Q: The target is a peptidase C39 domain-containing protein from the Bacteroidota/Chlorobiota group.

Target sequence: MTFYRQETKFTCGPASIRNCLLAMGFNHSERKIRQLAGSHKVNGTDEKKLVRALRCLGFDYKEIYNRTDAAFKQRVIYNLKKGNQLIILTDHEDHWISVVDYEHRHLKVIDPQEKRVKKSLTPKELAKWCLNFNKHTRETYYYGIIILNPNPVNN

Starting minibinder: SFATRFADQALENEVFDFLGEAMASPEGADIFAEIIAFLRRVARRDPQGEGRRLLPFVEELARA

The predicted pose of the binder on its target:
């Protein structure tokens, strides 16, 4: 399965959605997703815009907000086992990545900013990378969007 | 009270928040037992709901 790099330095969010949808068998261009989100050409795409794009494409979603690494890791694993896909906020609130599979205690992670976009990480390694800091509350947290698979594995 | 909170809120969000507490707490086994008891009631009342999926996942975590 071929996954894609982001087309600009500002499109990690739309690219992460594209790669999740590809993993579920749905092919949409980054441009289409960016346009549905209402993204600026030179600005990043926040969670509200990403959710807008998902709604326009007809996908249901759930948001992750967890303050412990244990809760985050187990929620990621739970949803992957159900066939759902995730986009996760990382790099201190600056970047989006896709998490598309869990096998042999490793997560298949797609980082659209890298030349080689596919990574294999343990849940512990993912949690270390995806820890964010809210400077207003002075608390760490995890945030992501679960994209519900319309053809779930265990439903 | 624990069961009431789950009835009033999004089930998955609350379950994983309490799982995080259970895994970090010396009283974790008691918290796991409360979560499992609650999920059994939810799954019985709504066999097609999220509780039915969450229950075996949480039970496996409690045994680890």
């Amino acid at each position: 399965m071929t996954f894609y790099r982001q087309e600009t330095k500002f499109t990690c969010g739309p690219a992460s959605i594209r790669n999740c949808l590809l993993a579920m068998g749905f092919n949409h261009s980054e441009r289409k997703i960016r346009q549905l989100a209402g993204s600026h050409k030179v600005n990043g795409t926040d969670e509200k815009k990403l959710v807008r794009a998902l709604r326009c494409l007809g996908f249901d979603y759930k948001e992750i907000y967890n303050r412990t690494d244990a809760a985050f890791k187990q929620r990621v694993i739970y949803n992957l086992k159900k066939g759902n896909q995730l986009i996760i906020l990382t790099d201190h609130e600056d970047h989006w990545i896709s998490v598309v599979d869990y096998e042999h205690r490793h997560l298949k992670v797609i980082d659209p900013q890298e030349k080689r976009v596919k990574k294999s990480l343990t849940p512990k390694e993912l949690a270390k990378w995806c820890l964010n800091f809210n400077k207003h509350t002075r608390e760490t947290y995890y945030y992501g969007i679960i994209i519900l698979n319309p053809n779930p594995v265990n439903n | 009270s624990f069961a009431t909170r789950f009835a009033d809120q999004a089930l998955e969000n609350e379950v994983f928040d309490f799982l995080g507490e259970a895994m970090a707490s010396p009283e974790g086994a008691d918290i796991f037992a409360e979560i499992i008891a609650f999920l059994r009631r939810v799954a019985r009342r709504d066999p097609q709901g999220e509780g039915r999926r969450l229950l075996p996942f949480v039970e496996e975590l409690a045994r680890a």

A: All structures and binding outcomes here are predictions, with no measurements behind them.

Q: Does R53D make this binder stickier?

A: Yes, it is predicted to be far stickier. In binder helix 3, Arg53 only grazes the target, whereas Asp53 rests against target Tyr78 and forms a salt bridge with Lys82. Removing a positive charge near that lysine probably helps. This design becomes the template, the best so far, on which swaps are made.

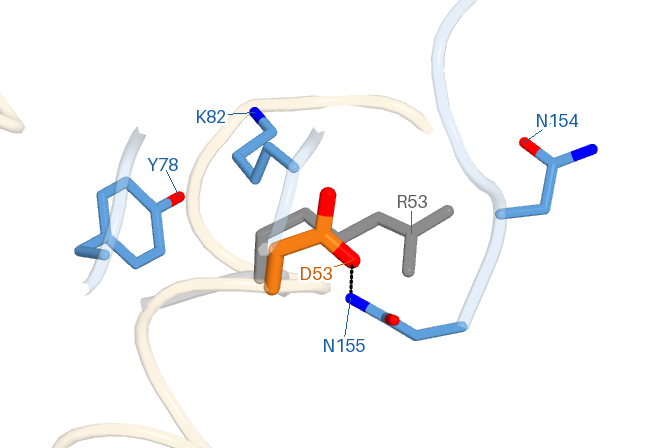
R53D near target Tyr78 and Lys82, with the old side chain gray, the new one orange and target residues blue. These views use one predicted model apiece and draw its polar contacts as dashes; the text goes by what most predictions agree on, which may be fewer bonds.

Q: Does E50Y cost us any binding?

A: Yes, much of the predicted binding is lost. Binder Glu50 pairs with target Lys62 in the template, a salt bridge that bulky, neutral tyrosine cannot make. The variant has no reliable placement, so that explanation is an inference.

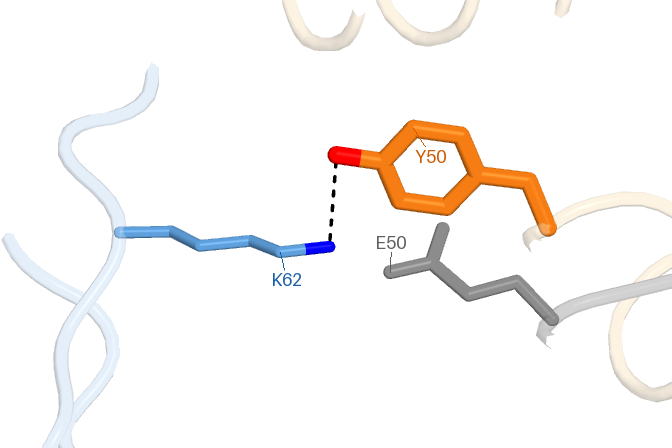
E50Y beside target Lys62.

Q: Is the N13Q design expected to bind less well than the template?

A: No, comparable binding is expected. Asn13, in binder helix 1, hydrogen-bonds to target Arg75. The longer glutamine keeps that bond and reaches the backbone of target Tyr65, without evident benefit. The template keeps Asn13.

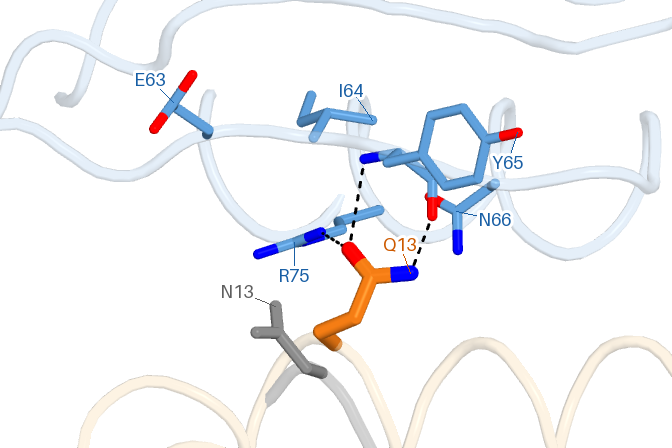
N13Q near target Tyr65 and Arg75.

Q: Is F6R/D53N a stronger binder or a weaker one?

A: Neither; it is modelled as equivalent and is not kept. Binder position 6 has no lasting contact either way. Asn53 still lies against target Tyr78 but loses the Lys82 salt bridge, while binder Glu50 shifts from Lys62 to Tyr78. The bridge may be dispensable, though the swaps could offset each other.

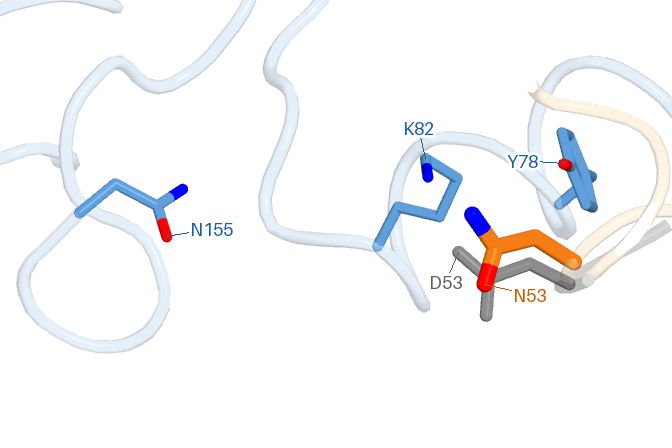
D53N near target Tyr78 and Lys82.

Q: Does N13D compromise recognition of the target?

A: No, predicted recognition is about the same, and the template stands. Aspartate replaces asparagine's hydrogen bond and packing against target Arg75 with a salt bridge, apparently an even trade here.

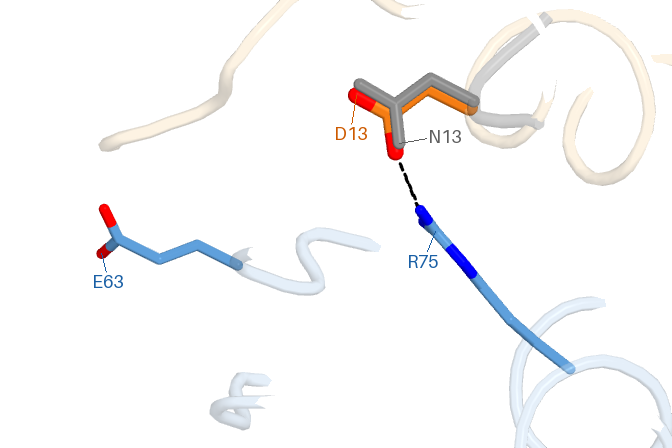
N13D near target Glu63 and Arg75.

Q: Does F2E/M23L make the binder stickier?

A: Yes, stickier by prediction, and both helix 1 swaps enter the template. Position 2 has no steady contact before or after, and Leu23 keeps methionine's contact with target Ala70 but not Gln74. Elsewhere, binder Arg5 gains a salt bridge to target Asp60, binder Glu12 packs against Lys62, and binder Glu50 hydrogen-bonds to Tyr78. Neither swap can take sole credit.

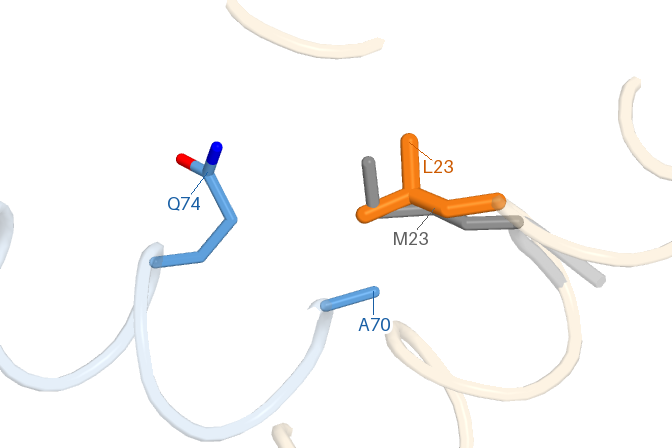
M23L beside target Ala70 and Gln74.

Q: Does L19V cost us anything?

A: No, it gains predicted binding and is carried forward. Leu19, in binder helix 1, has no stable target contact, while the smaller valine brushes target Gln74. Binder Asn13 gains hydrogen bonds with target Tyr65 and Asn66, although binder Glu50 stops packing against Tyr78. Perhaps the shorter side chain lets the helix settle better.

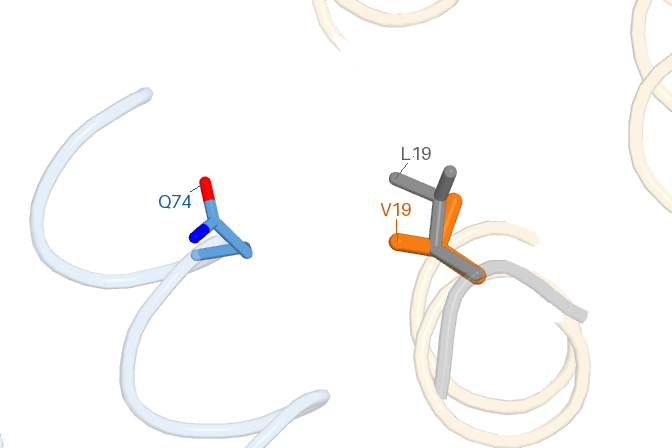
L19V beside target Gln74.

Q: Would one expect L54V to bind less well?

A: Yes, far weaker binding is predicted, with no dependable bound structure. Leu54, in binder helix 3, presses against target Tyr78 and hydrogen-bonds to it through the backbone. Valine is shorter and less suited to helices, so it probably supports that ring poorly.

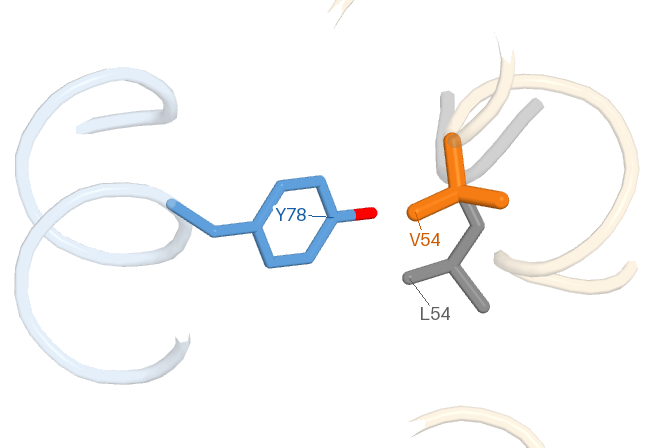
L54V overlaid on the template's pose, beside target Tyr78.

Q: Which describes N13Q/G20A: stronger than the template, or weaker?

A: Much weaker in the prediction, which cannot place it reliably. In the template, Asn13 engages target Tyr65, Asn66 and Arg75, and Gly20 skims target Thr68, Ala70 and Ala71. Either enlargement might crowd helix 1, but this design cannot separate them.

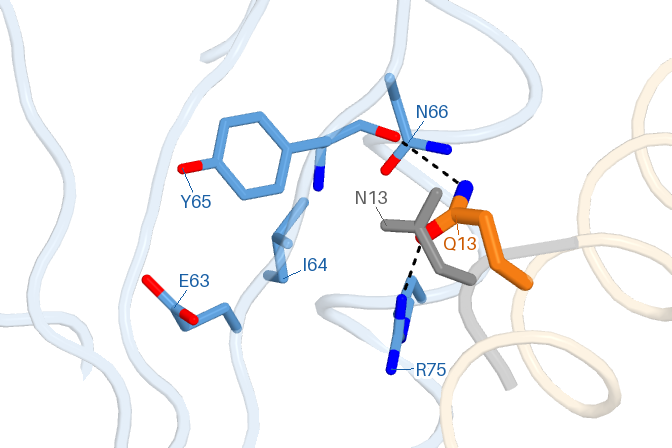
N13Q near target Tyr65, Asn66 and Arg75.

Q: Does E12K compromise recognition?

A: Yes, predicted recognition is badly compromised, and no clear binding mode emerges. Glu12, in binder helix 1, forms salt bridges with target Lys62 and Arg75, hydrogen-bonds to Asn79 and leans on Tyr78. That positive patch would probably repel lysine.

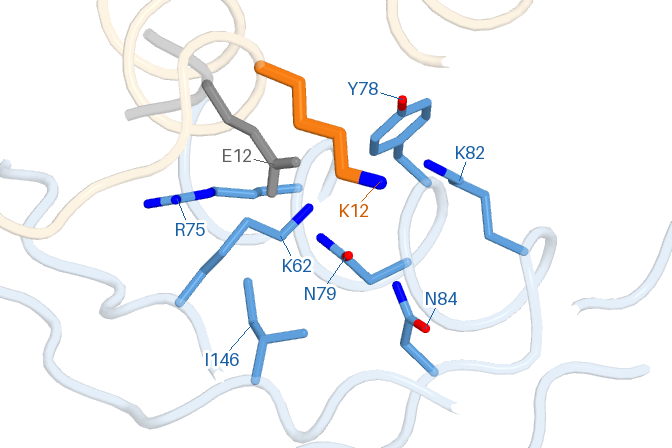
E12K overlaid on the template's pose, near target Lys62, Arg75, Tyr78 and Asn79.

Q: Does N13Q alone make the current template stickier?

A: No, it is computed to be far less sticky, with an uncertain placement. The swap was neutral earlier, but binder Asn13 now also bonds to target Tyr65 and Asn66, an arrangement that extra length may disrupt. G20A is therefore not needed to explain the loss with N13Q/G20A.

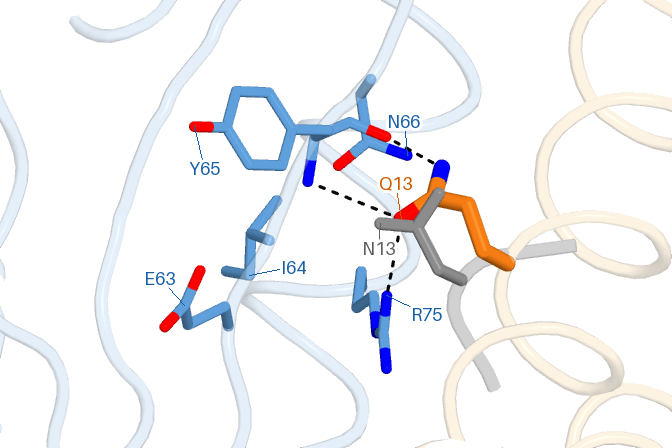
N13Q beside target Tyr65, Asn66 and Arg75.

Q: Does N13D cost anything on this template?

A: Yes, predicted binding falls sharply. Asp13 forms a salt bridge with target Arg75 but gives up the bonds to Tyr65 and Asn66, and a new hydrogen bond from binder Gln9 to the target's Glu63 backbone does not compensate. There now seems to be more to lose at position 13.

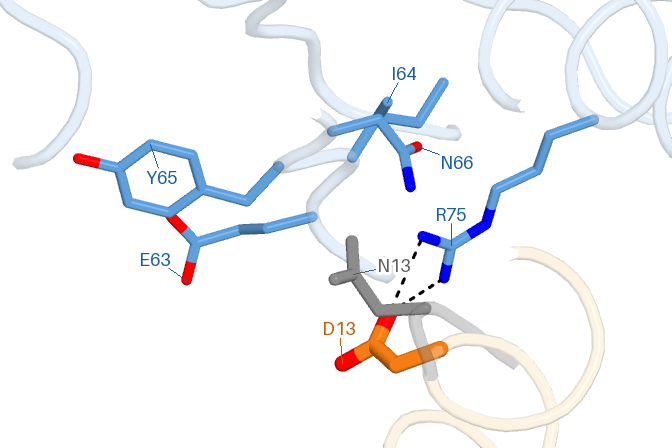
N13D near target Glu63, Tyr65, Asn66 and Arg75.

Q: Is N13M/V19T expected to bind the target less well?

A: Yes, much weaker binding is predicted. Methionine lacks the hydrogen-bonding amide of binder Asn13, and threonine adds a hydroxyl where Val19 approaches target Gln74. Either could be responsible, and the modelled complex is too uncertain to tell.

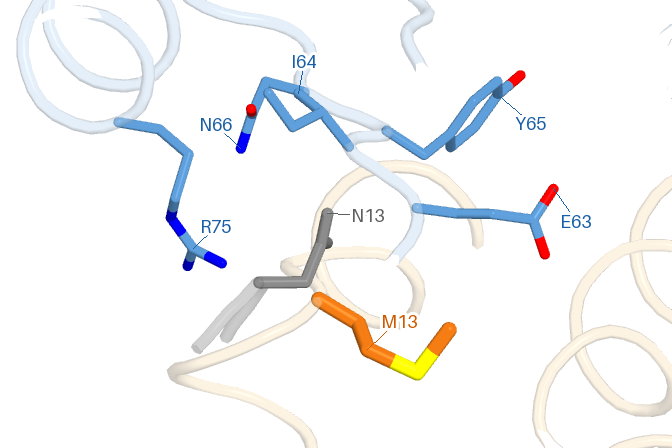
N13M near target Tyr65, Asn66 and Arg75.

Q: Is G20Y stronger or weaker?

A: Far weaker, by prediction, with no trustworthy pose. Binder Gly20 lies close to target Thr68, Ala70 and Ala71, probably leaving no room for an aromatic ring.

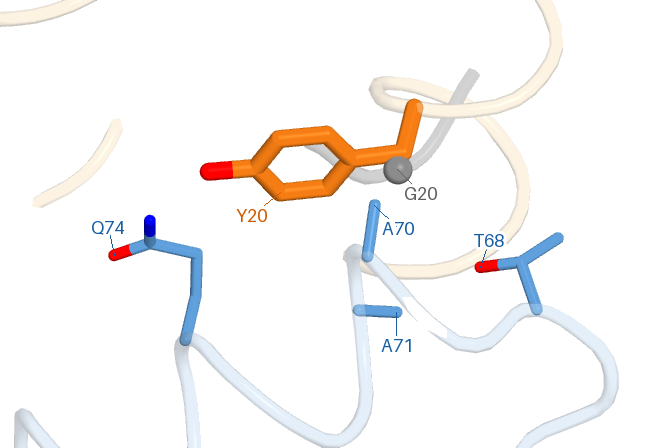
G20Y near target Thr68, Ala70 and Ala71.

Q: Does N13Q/F18R/L23M/A64Q compromise recognition?

A: No, predicted recognition improves, and this becomes the template. Gln13 keeps the hydrogen bonds to target Tyr65 and Arg75, though not Asn66, and Met23 touches Ala70 as leucine did. Binder positions 18, in helix 1, and 64, at the chain's end, have no steady contact either way. The contacts don't explain the gain. Glutamine is tolerated in both designs with Met23, hinting that its fit depends on the rest of the helix.

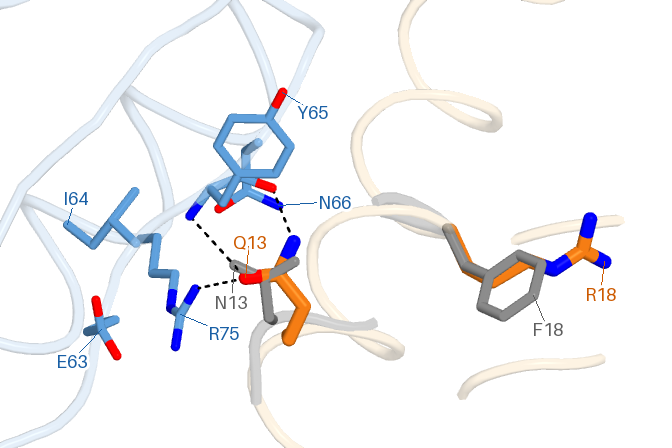
N13Q/F18R, with target Tyr65, Asn66 and Arg75.

Q: Does F16Y make the binder stickier?

A: No, it is modelled as far less sticky and finds no convincing fit. Phe16, in binder helix 1, nestles among target Gln74, Arg75 and Tyr78. Tyrosine's hydroxyl may lack room or a hydrogen-bond partner there.

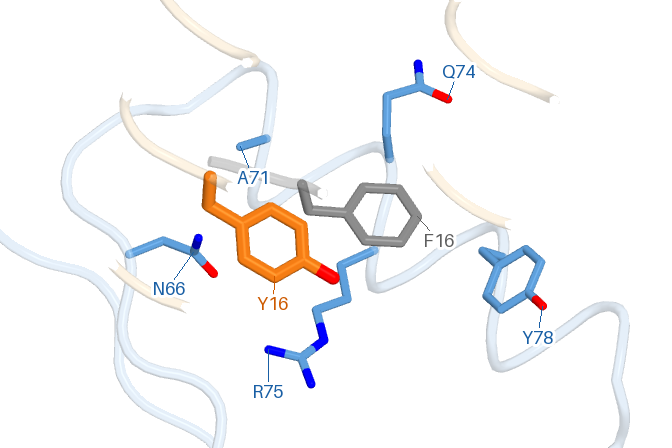
F16Y among target Gln74, Arg75 and Tyr78.

Q: Does D30E cost us anything?

A: No, predicted binding holds. Neither acidic side chain, in binder helix 2, makes lasting contact with the target. The template keeps Asp30.

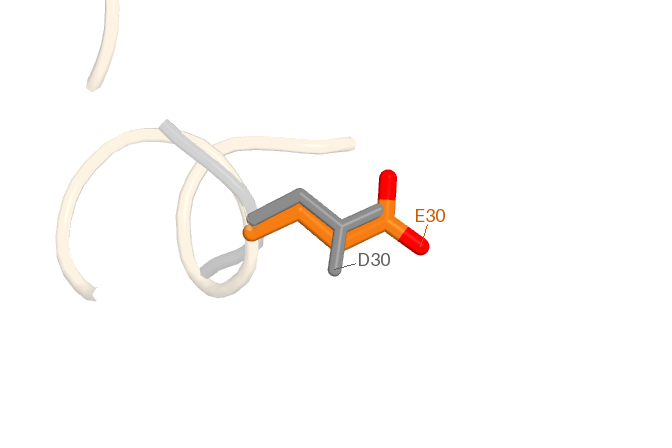
D30E, with no target residue close enough to draw.

Q: Would one expect Q13F to bind less well?

A: Yes, weaker binding is predicted. Phenylalanine cannot make glutamine's hydrogen bonds to target Tyr65 and Arg75, and only grazes those residues. Binder Asp17 also loses its bond to target Asn66.

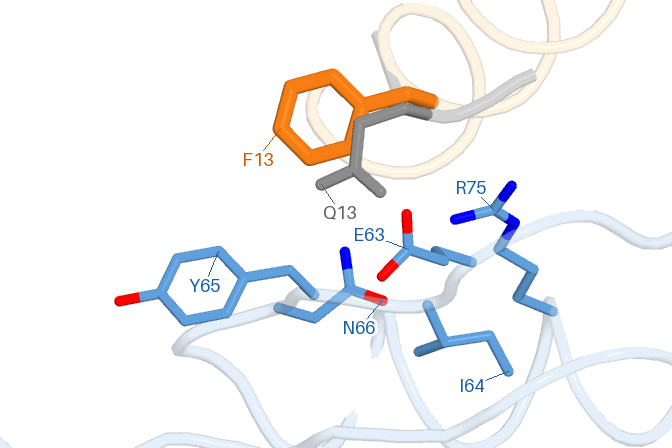
Q13F near target Tyr65, Asn66 and Arg75.

Q: Is F6R a stronger binder or a weaker one?

A: A stronger one in the prediction, so it is kept. Neither residue at this helix 1 position holds a target contact, although binder Val19 now packs against target Gln74. Any benefit looks indirect, and the contacts leave its cause unclear.

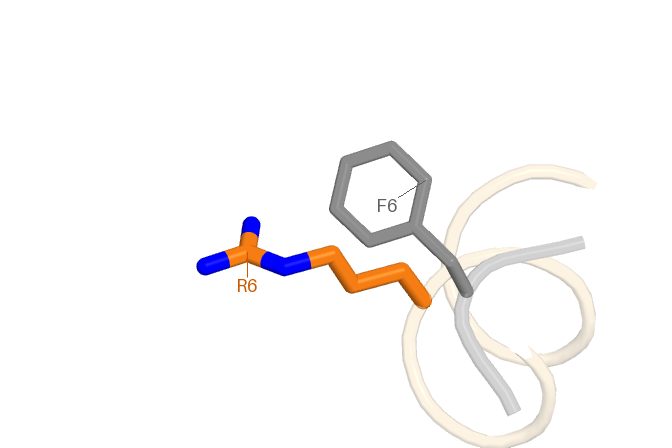
F6R, with no target residue close enough to draw.

Q: Which design is best overall?

A: The current template, carrying F2E/F6R/N13Q/F18R/L19V/R53D/A64Q. It is predicted to bind far better than the start, with a confidently modelled interface.

Its sequence: SEATRRADQALEQEVFDRVGEAMASPEGADIFAEIIAFLRRVARRDPQGEGRDLLPFVEELARQ

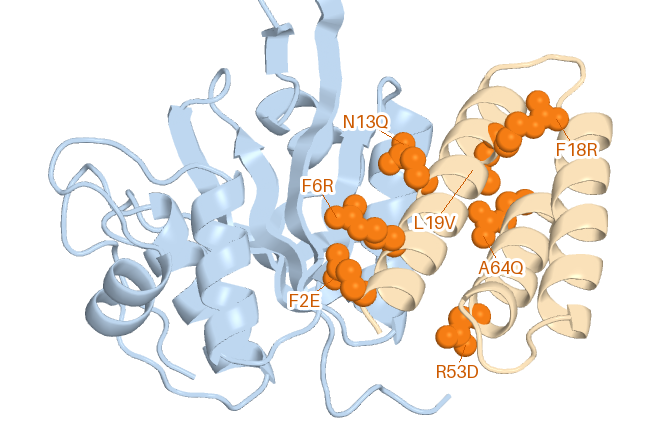
The final complex, with the target pale blue, the binder pale orange and side chains that differ from the start as orange spheres.

Q: What does this target want from a binder?

A: The predictions favor hydrophobic packing along the target helix bearing Ala70, Gln74 and Tyr78, supplied by binder Phe16, Val19, Met23, Leu54, Phe57 and Leu61. They favor acidic side chains at binder positions 12 and 50, and aspartate over arginine at 53, facing target Lys62, Arg75 and Lys82. Along the target's strand, binder Gln9 and Asp17 supply hydrogen bonds, and position 13 does best with an amide linking Tyr65 and Arg75. Whether asparagine or glutamine suits it depends on the other swaps.

They disfavor a positive charge at binder position 12, tyrosine at 16 or 50, a bulky replacement for Gly20, valine at 54 and a hydrophobic side chain at 13.